Worked Problems in Nanobody Design: Binding a Carrier Domain-Containing Protein

The target is a carrier domain-containing protein from Eubacteriales, and the sequence shown may be one domain of it.

Target sequence: MTVSNKSIEDKLDRVFTEKFGCSADKVEMMREHRFLSSEIGFSAANLLELFIEVEKEFGIIFSKDEILSTQFDDYTELVEGINKKLGGE

Starting nanobody, numbered straight along the chain as shown: QVKLEESGGGLVQAGRSLRLSCAASEHTSSAFYLGWFRQAPGKERESVAVIDTDSDSTSYADSVKGRFTISRDNAKKTLYLQMNSLKPEDTAVYYCAALSRDGPLSISWGQGTQVTVSS

Here is the predicted structure of the unmutated complex.
Amino acid sequence: MTVSNKSIEDKLDRVFTEKFGCSADKVEMMREHRFLSSEIGFSAANLLELFIEVEKEFGIIFSKDEILSTQFDDYTELVEGINKKLGGE
Amino acid sequence: QVKLEESGGGLVQAGRSLRLSCAASEHTSSAFYLGWFRQAPGKERESVAVIDTDSDSTSYADSVKGRFTISRDNAKKTLYLQMNSLKPEDTAVYYCAALSRDGPLSISWGQGTQVTVSS
Repeated sequence: MTVSNKSIEDKLDRVFTEKFGCSADKVEMMREHRFLSSEIGFSAANLLELFIEVEKEFGIIFSKDEILSTQFDDYTELVEGINKKLGGE
Repeated sequence: QVKLEESGGGLVQAGRSLRLSCAASEHTSSAFYLGWFRQAPGKERESVAVIDTDSDSTSYADSVKGRFTISRDNAKKTLYLQMNSLKPEDTAVYYCAALSRDGPLSISWGQGTQVTVSS
């Protein structure tokens, strides 16, 4: 079953605001900048914590390579990755 | 529950060396990544050095590459950070971390050890 990207984005935005204390403006900036970029300013520790929270929120499993690569340092790539995993890939 | 404990920090003059140790409980066998992180006053916690427990492949922050070496002793369940040619900008609390999957993904942090480098 595939859920819409809008539904995923809504849940992911709540993770950022509720678990990481990000402002709505910062979450909007994430669409245009990588999480580790100076514009967003996540640390490596923050990104690891993000994977933990996303697995909990969506009930999905990331592989070791996905966690340790830069593949999901991008909001759009992360949303697409979540969608793919919810679809059973 | 994984327990991590750092030691080896202290006050040291620039140009000198320190070796940090991180002792782990015997229950870290599910860890697939071990690492050292640091946090300077007023800054976020940043990655310093990591090691993949399967391949022993290592990766370093650019600011420490060539000066710091991560290693481990599996028999003693200990992670090390050899810090050479220390600079005042290396001043921080240093934390070891273990990223594990025993069911859910989790990260365990030590309580930290202070490293202070004076000029």

Nothing here is measured: the structures are computed, and every effect on binding is a model's prediction.

Problem 1: The first parent is the starting nanobody. Its R101, in CDR3, forms a salt bridge with the target's E55, and its side chain hydrogen-bonds to the backbone of the target's F62. The substitution is R101K, which keeps the positive charge on a different side chain. Does the mutant hold its place?
Solution: It ranks far lower than the parent, which stays in use. The model finds no reliable placement for K101, so neither arginine contact can be counted on. Charge alone is probably not enough here; lysine lacks arginine's broad, multi-pronged head group.

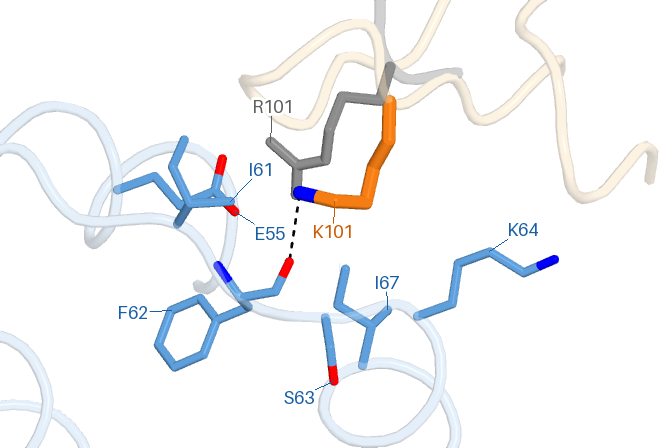
R101K in close-up, with the old side chain in gray, the new one in orange and target residues including E55, F62 and K64 in blue. In every panel, a dashed line is a polar contact in that particular model; some don't hold up in repeat predictions, and the text doesn't count them.

Problem 2: S106, also in CDR3, makes only slight contact with the target's I52. The substitution S106K puts a long, charged side chain in place of a small polar one. Can it find a partner?
Solution: The mutant is predicted to diminish binding, and the parent is kept. K106 makes no lasting contact with the target. A likely reason is that a positive charge gains nothing beside nonpolar I52.

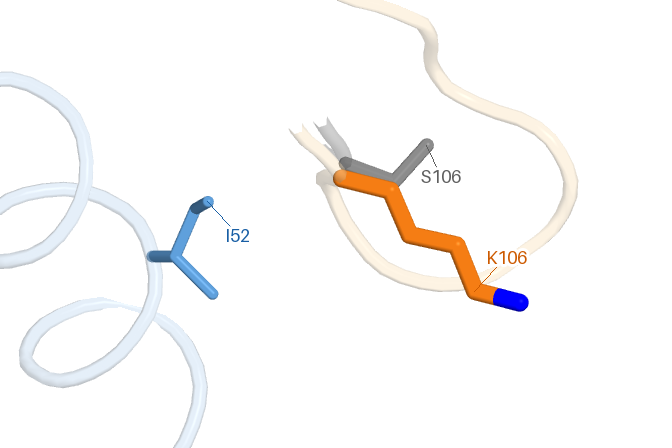
S106K in close-up, with the target's I52.

Problem 3: Two substitutions arrive together in CDR3, R101L and I107L. R101 holds E55 by a salt bridge and the F62 backbone by a hydrogen bond, while I107 packs against the target's L48 and I52. What becomes of the pair?
Solution: The modelled interaction gets much weaker, so neither substitution is carried forward. Neither new leucine has a trustworthy position. L101 has no charge to offer E55, which may explain much of the loss, but this mutant cannot separate the two changes.

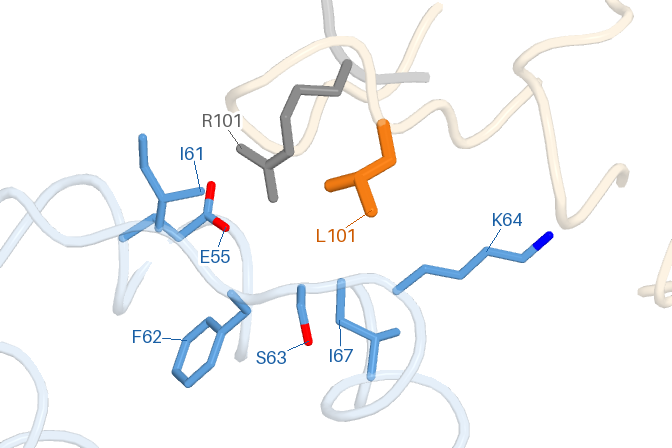
R101L in close-up, with target residues including E55, F62 and K64.

Problem 4: L105 in CDR3 nestles among the target's F51, I52, E55 and I67. The substitution L105R brings in a long, positively charged side chain, with E55 close by. Does the charge pay its way?
Solution: It is expected to hurt binding badly, and the parent stands. R105 has no dependable modelled position, with E55 or anything else. The surroundings are mostly nonpolar, so a charge probably sits poorly among them.

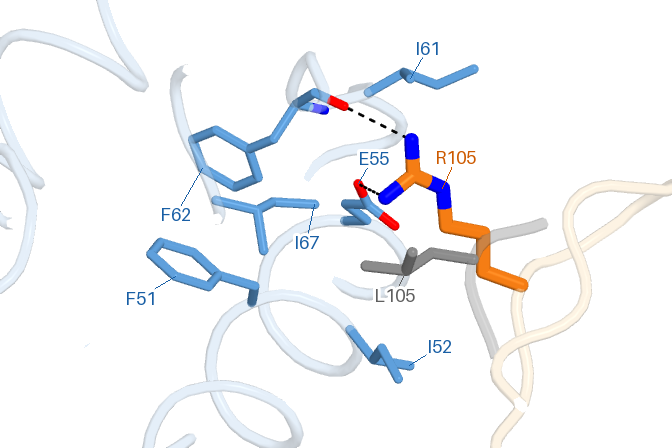
L105R in close-up, with target residues including F51, I52, E55 and I67.

Problem 5: I107 in CDR3 packs against the target's L48 and I52. The substitution I107V removes a single methylene group and leaves the side chain nonpolar. How much does so small a trim matter?
Solution: The mutant underperforms the parent in silico and is set aside. V107 still packs against I52 but no longer reaches L48. The shorter side chain probably leaves that part of the contact unfilled.

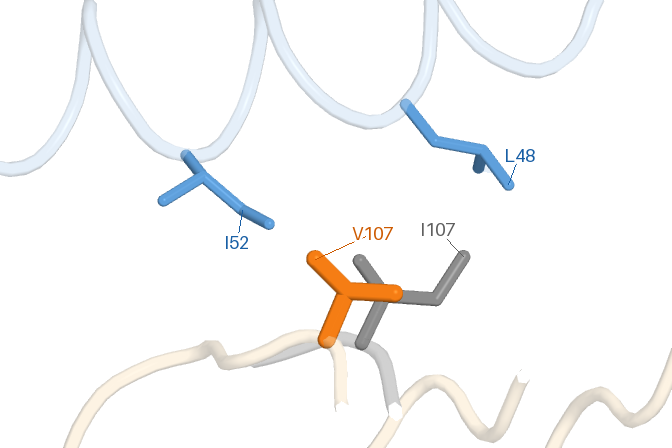
I107V in close-up, with the target's L48 and I52.

Problem 6: F32 in CDR1 lies against the target's K64. The substitution F32Q replaces an aromatic ring with a polar amide. Will glutamine serve as well beside a lysine?
Solution: No; the mutant ranks far below the parent, which remains the starting point for what follows. Q32 cannot be placed with any confidence. The likely cost is the ring itself, whose broad face suits a lysine side chain better than a narrow amide does.

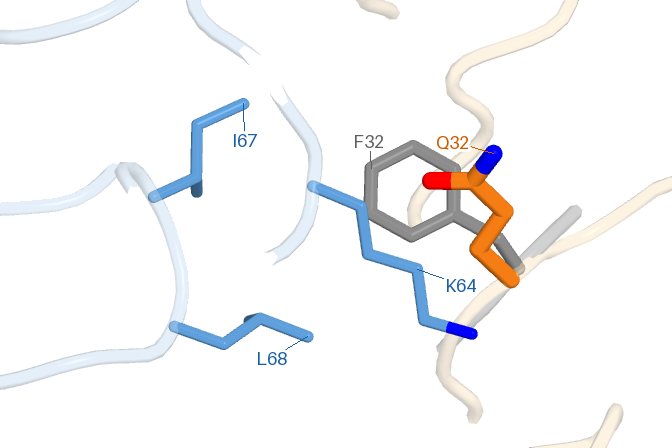
F32Q in close-up, laid onto the earlier design's pose, with the target's K64, I67 and L68.

Problem 7: This mutant combines D54Y in CDR2 with I107K in CDR3. D54 forms a salt bridge with the target's K64, and I107 packs against L48 and I52. What follows when one site loses a charge and the other gains one?
Solution: Binding is predicted to diminish severely, and both substitutions are dropped. The model is unsure where either new side chain goes. Y54 cannot pair with K64 by charge, and K107 brings charge to a nonpolar spot; either could be to blame, or both.

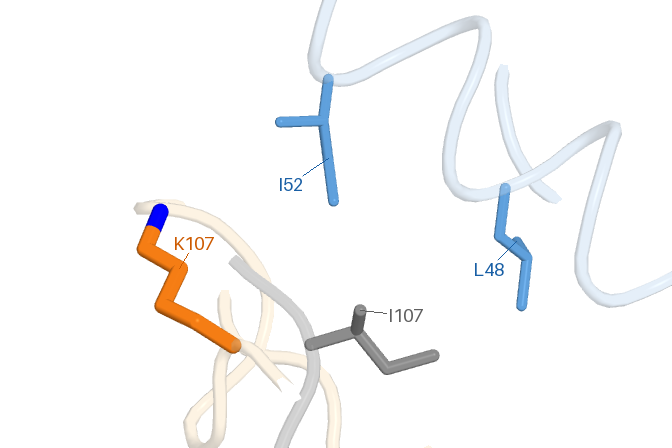
I107K in close-up, laid onto the earlier design's pose, with the target's L48 and I52.

Problem 8: R101, with its salt bridge to E55 and its hydrogen bond to the F62 backbone, is now replaced by a long, uncharged side chain: R101M. Can length and flexibility stand in for arginine?
Solution: The modelled interaction becomes far weaker, and the parent is retained. M101 has no well-defined position. Methionine can offer neither a charge to E55 nor a hydrogen bond of arginine's kind, which probably accounts for the loss.

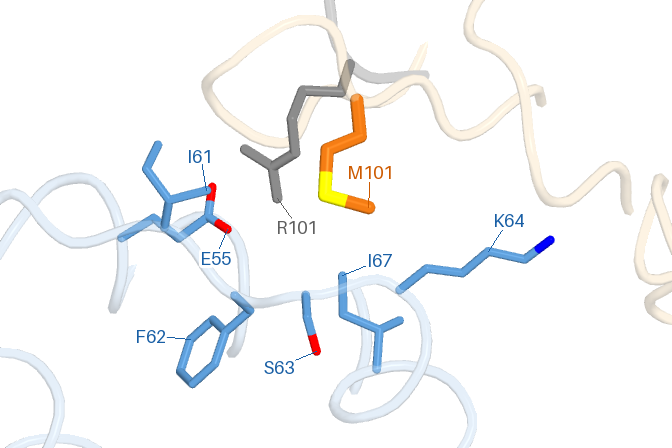
R101M in close-up, with target residues including E55, F62 and K64.

Problem 9: Back in CDR1, F32 still rests on the target's K64. The substitution F32W exchanges one aromatic side chain for a larger one. Is there use for the extra surface?
Solution: The mutant outperforms its parent in silico and becomes the new parent, so W32 is carried forward. W32 packs against S63, K64 and I67, and its backbone hydrogen-bonds to K64. Elsewhere, Y33 now also touches K64 and R101 touches I61. The wider aromatic surface is the probable source of the added contact.

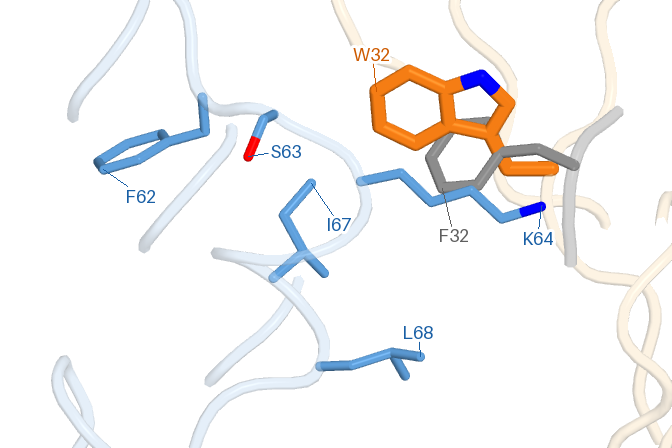
F32W in close-up, with target residues including S63, K64 and I67.

Problem 10: With W32 in place, L105 still packs among F51, I52, E55 and I67. The substitution L105I keeps the same atoms and the same greasiness, but moves the branch closer to the backbone. Does the target notice?
Solution: It does, by a wide margin: the mutant ranks far lower, and L105 stays. I105 has no position the model trusts. Since size and polarity barely change, the shape of the side chain is the likeliest culprit.

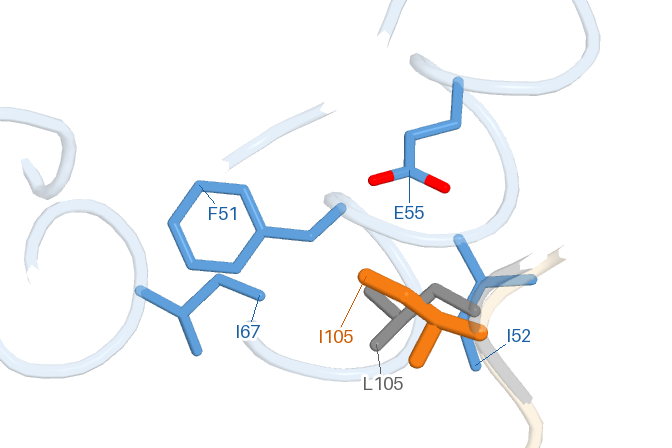
L105I in close-up, with the target's F51, I52, E55 and I67.

Problem 11: I107 packs against the target's L48 and I52. The substitution I107L, seen earlier only alongside R101L, is now made alone. What does it do by itself?
Solution: It is expected to help, and L107 joins W32 in the new parent. L107 keeps L48 but gives up I52, and L105 no longer packs against F51. With fewer contacts listed, the contacts do not explain the gain. The result does suggest that R101L caused the earlier pair's loss, though the parent then was different.

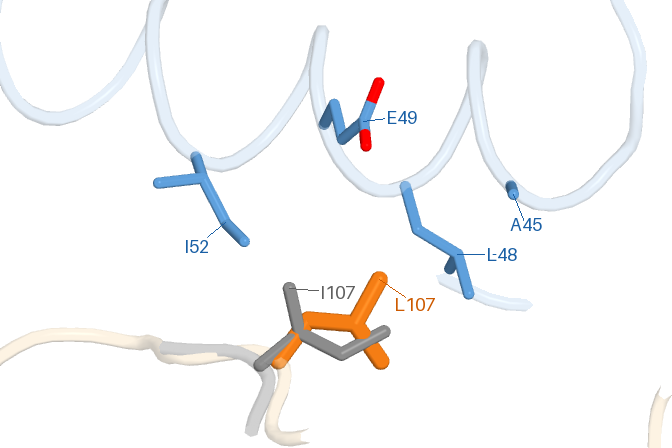
I107L in close-up, with the target's A45, L48, E49 and I52.

Problem 12: D52M in CDR2 comes with R101F in CDR3. D52 forms a salt bridge with K64; R101 forms one with E55 and hydrogen-bonds to the F62 backbone. Can two nonpolar side chains replace two charged ones?
Solution: The mutant falls far behind the parent in the predicted ranking, and neither substitution is kept. M52 and F101 both lack a reliable position. Each gives up a charge that faced an opposite charge on the target, but their shares of the loss cannot be divided.

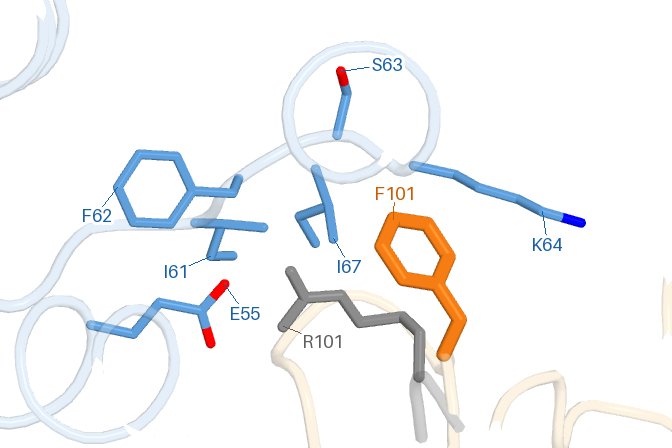
R101F in close-up, with target residues including E55, F62 and K64.

Problem 13: Y33N in CDR1 is paired with L99Y in CDR3. Y33 packs against the target's K64 and L68, while L99 only grazes L48 and I67. How does the pair fare?
Solution: Predicted binding drops sharply, and the parent carries on unchanged. Neither N33 nor Y99 can be placed with confidence. Asparagine is small and polar, a poor match for L68, yet the bulkier Y99 may matter as much.

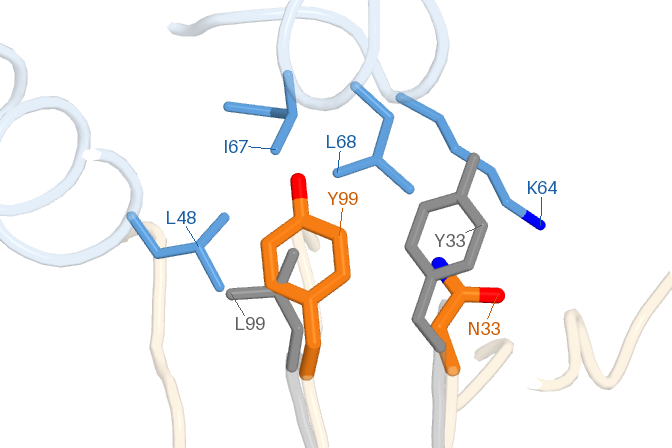
Y33N and L99Y in close-up, laid onto the earlier design's pose, with the target's L48, K64, I67 and L68.

Problem 14: Y33 changes again, this time as Y33L, together with S100I in CDR3. Y33 packs against K64 and L68; S100 has no lasting contact with the target. What do two nonpolar side chains bring?
Solution: The modelled interaction gets stronger, and L33 and I100 both enter the parent beside W32 and L107. L33 keeps its packing on L68 but leaves K64, and I100 touches nothing steadily. Leucine suits nonpolar L68, but the contacts do not account for the gain, and credit cannot be split between the two.

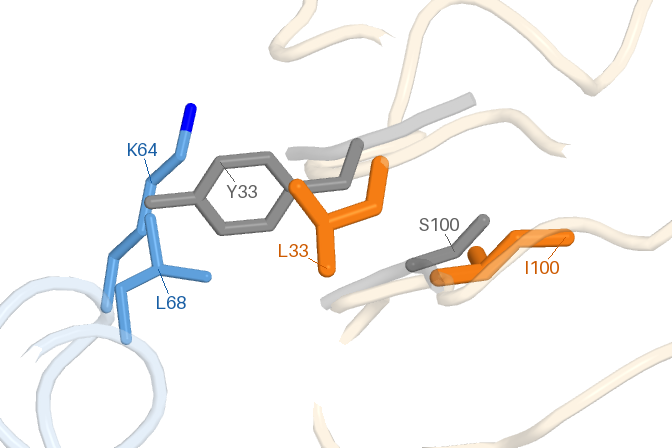
Y33L and S100I in close-up, with the target's K64 and L68.

Problem 15: D54E in CDR2 lengthens an acidic side chain that forms a salt bridge with K64. With it comes S106M in CDR3, where S106 lightly touches I52. Does this mutant improve on its parent?
Solution: It ranks lower, and both substitutions are discarded. E54 still forms the salt bridge with K64, and M106 touches I52 as lightly as serine did. The listed contacts are unchanged, so they offer no explanation.

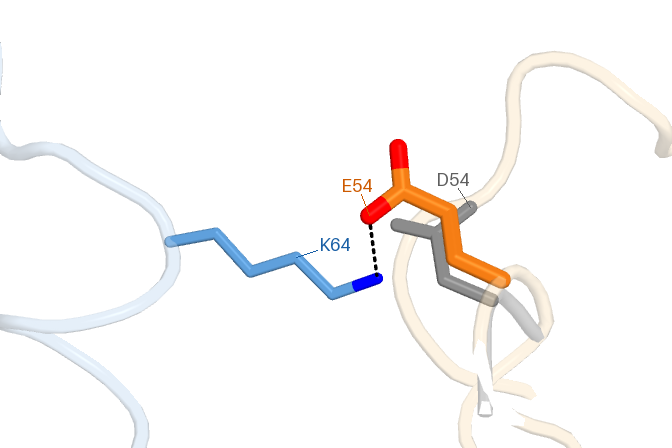
D54E in close-up, with the target's K64.

Problem 16: L105 now packs against I52, E55 and I67. The substitution L105D puts a short, negatively charged side chain there. How does the site respond?
Solution: The change is expected to hurt binding greatly, so L105 remains. D105 has no settled position in the model. A negative charge probably fares badly among nonpolar residues, and worse with the acidic E55 nearby.

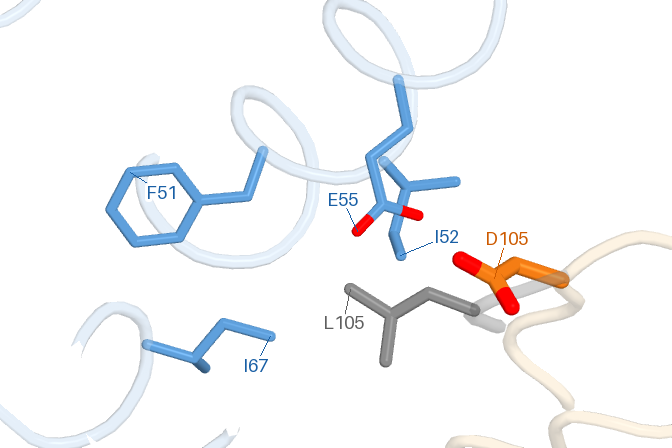
L105D in close-up, with the target's F51, I52, E55 and I67.

Problem 17: L107 packs against L48. The substitution L107A cuts the side chain down to one methyl group. Is that enough to hold the site?
Solution: The mutant underperforms by a large margin in silico, and L107 is kept. A107 only brushes I52 and loses L48. L105 regains packing on F51, but that does not rescue the prediction. Alanine is probably too small to fill the site.

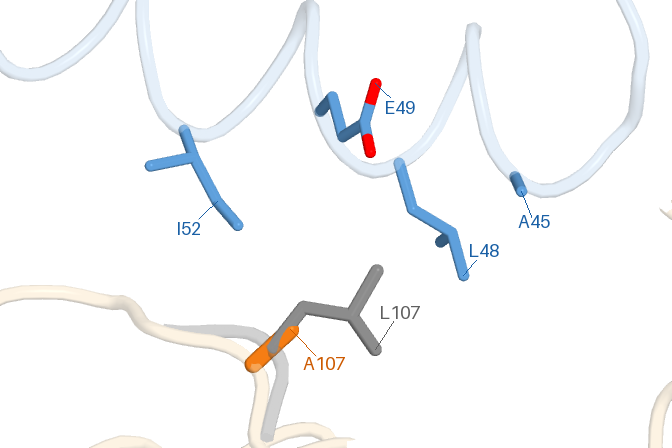
L107A in close-up, with the target's A45, L48, E49 and I52.

Problem 18: The same L107, packed on L48, is exchanged for a long, charged side chain by L107K. The target's acidic E49 is near. Does a new charge pairing repay the lost leucine?
Solution: Not in the model, where binding is predicted to diminish greatly; the parent is unchanged. K107 does form a salt bridge with E49 and packs on I52, and L99 now packs on L48, but W109 loses A45. The pairing probably does not cover the cost of placing a charge at a nonpolar contact.

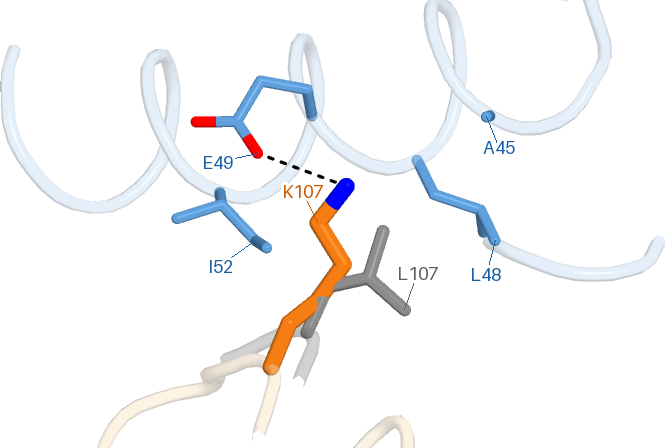
L107K in close-up, with the target's A45, L48, E49 and I52.

Problem 19: W32K in CDR1 is joined by D54E in CDR2. W32 packs on S63, K64 and I67 and hydrogen-bonds to K64 through its backbone; D54 forms a salt bridge with K64. What happens when both neighbors of K64 change?
Solution: The mutant ranks far lower, and the parent keeps W32 and D54. Neither K32 nor E54 has a dependable position. K32 loses the aromatic surface and sets a positive charge near the target's own lysine, a likely source of trouble, though D54E may contribute.

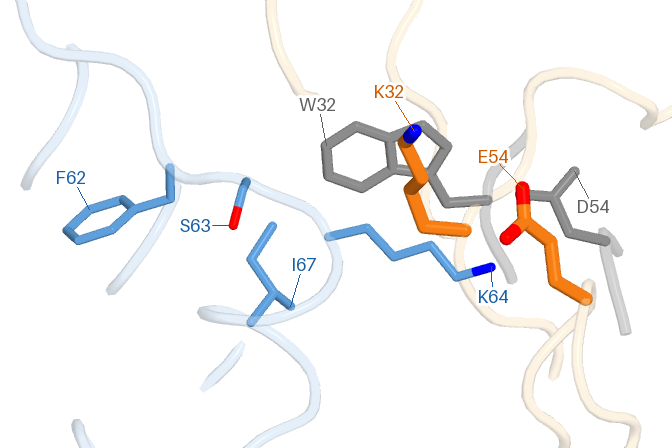
W32K and D54E in close-up, with the target's F62, S63, K64 and I67.

The best design overall is therefore the parent that carries F32W, Y33L, S100I and I107L. It is predicted to bind far better than the starting nanobody, with a confidently modelled interface.

Best design: QVKLEESGGGLVQAGRSLRLSCAASEHTSSAWLLGWFRQAPGKERESVAVIDTDSDSTSYADSVKGRFTISRDNAKKTLYLQMNSLKPEDTAVYYCAALIRDGPLSLSWGQGTQVTVSS

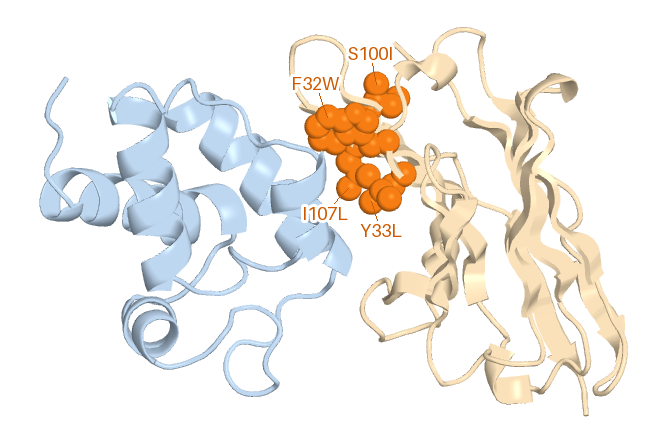
The whole complex of the best design, target in pale blue and binder in pale orange, with the side chains that differ from the start as orange spheres.

What does this target want from a binder? The predictions favor a nonpolar CDR3 center flanked by well-matched charges. Position 105 should be leucine: arginine, aspartate and even isoleucine all fare far worse, so both greasiness and shape seem to count. Position 107 also favors leucine, packed on the target's L48. Isoleucine is serviceable, valine weaker, and alanine far worse, as is lysine even with a salt bridge to E49.

Position 101 calls for arginine, which serves both E55 and the F62 backbone. Lysine and methionine fail there on their own, and leucine and phenylalanine fail in combinations. Position 32 wants a large aromatic side chain against K64, with tryptophan ahead of phenylalanine; glutamine does badly, and so does lysine, though the latter was tried only alongside D54E.

Other lessons are less certain. Leucine at 33 suits L68, but its gain came together with S100I. Aspartates at 52 and 54 both pair with K64 and seem worth keeping, although neither was ever changed alone. Position 106 gains nothing from lysine, and methionine there was tested only with D54E. Above all, the predictions advise against placing charges in the nonpolar patch around L48, I52 and I67, and against giving up the charges that answer E55 and K64.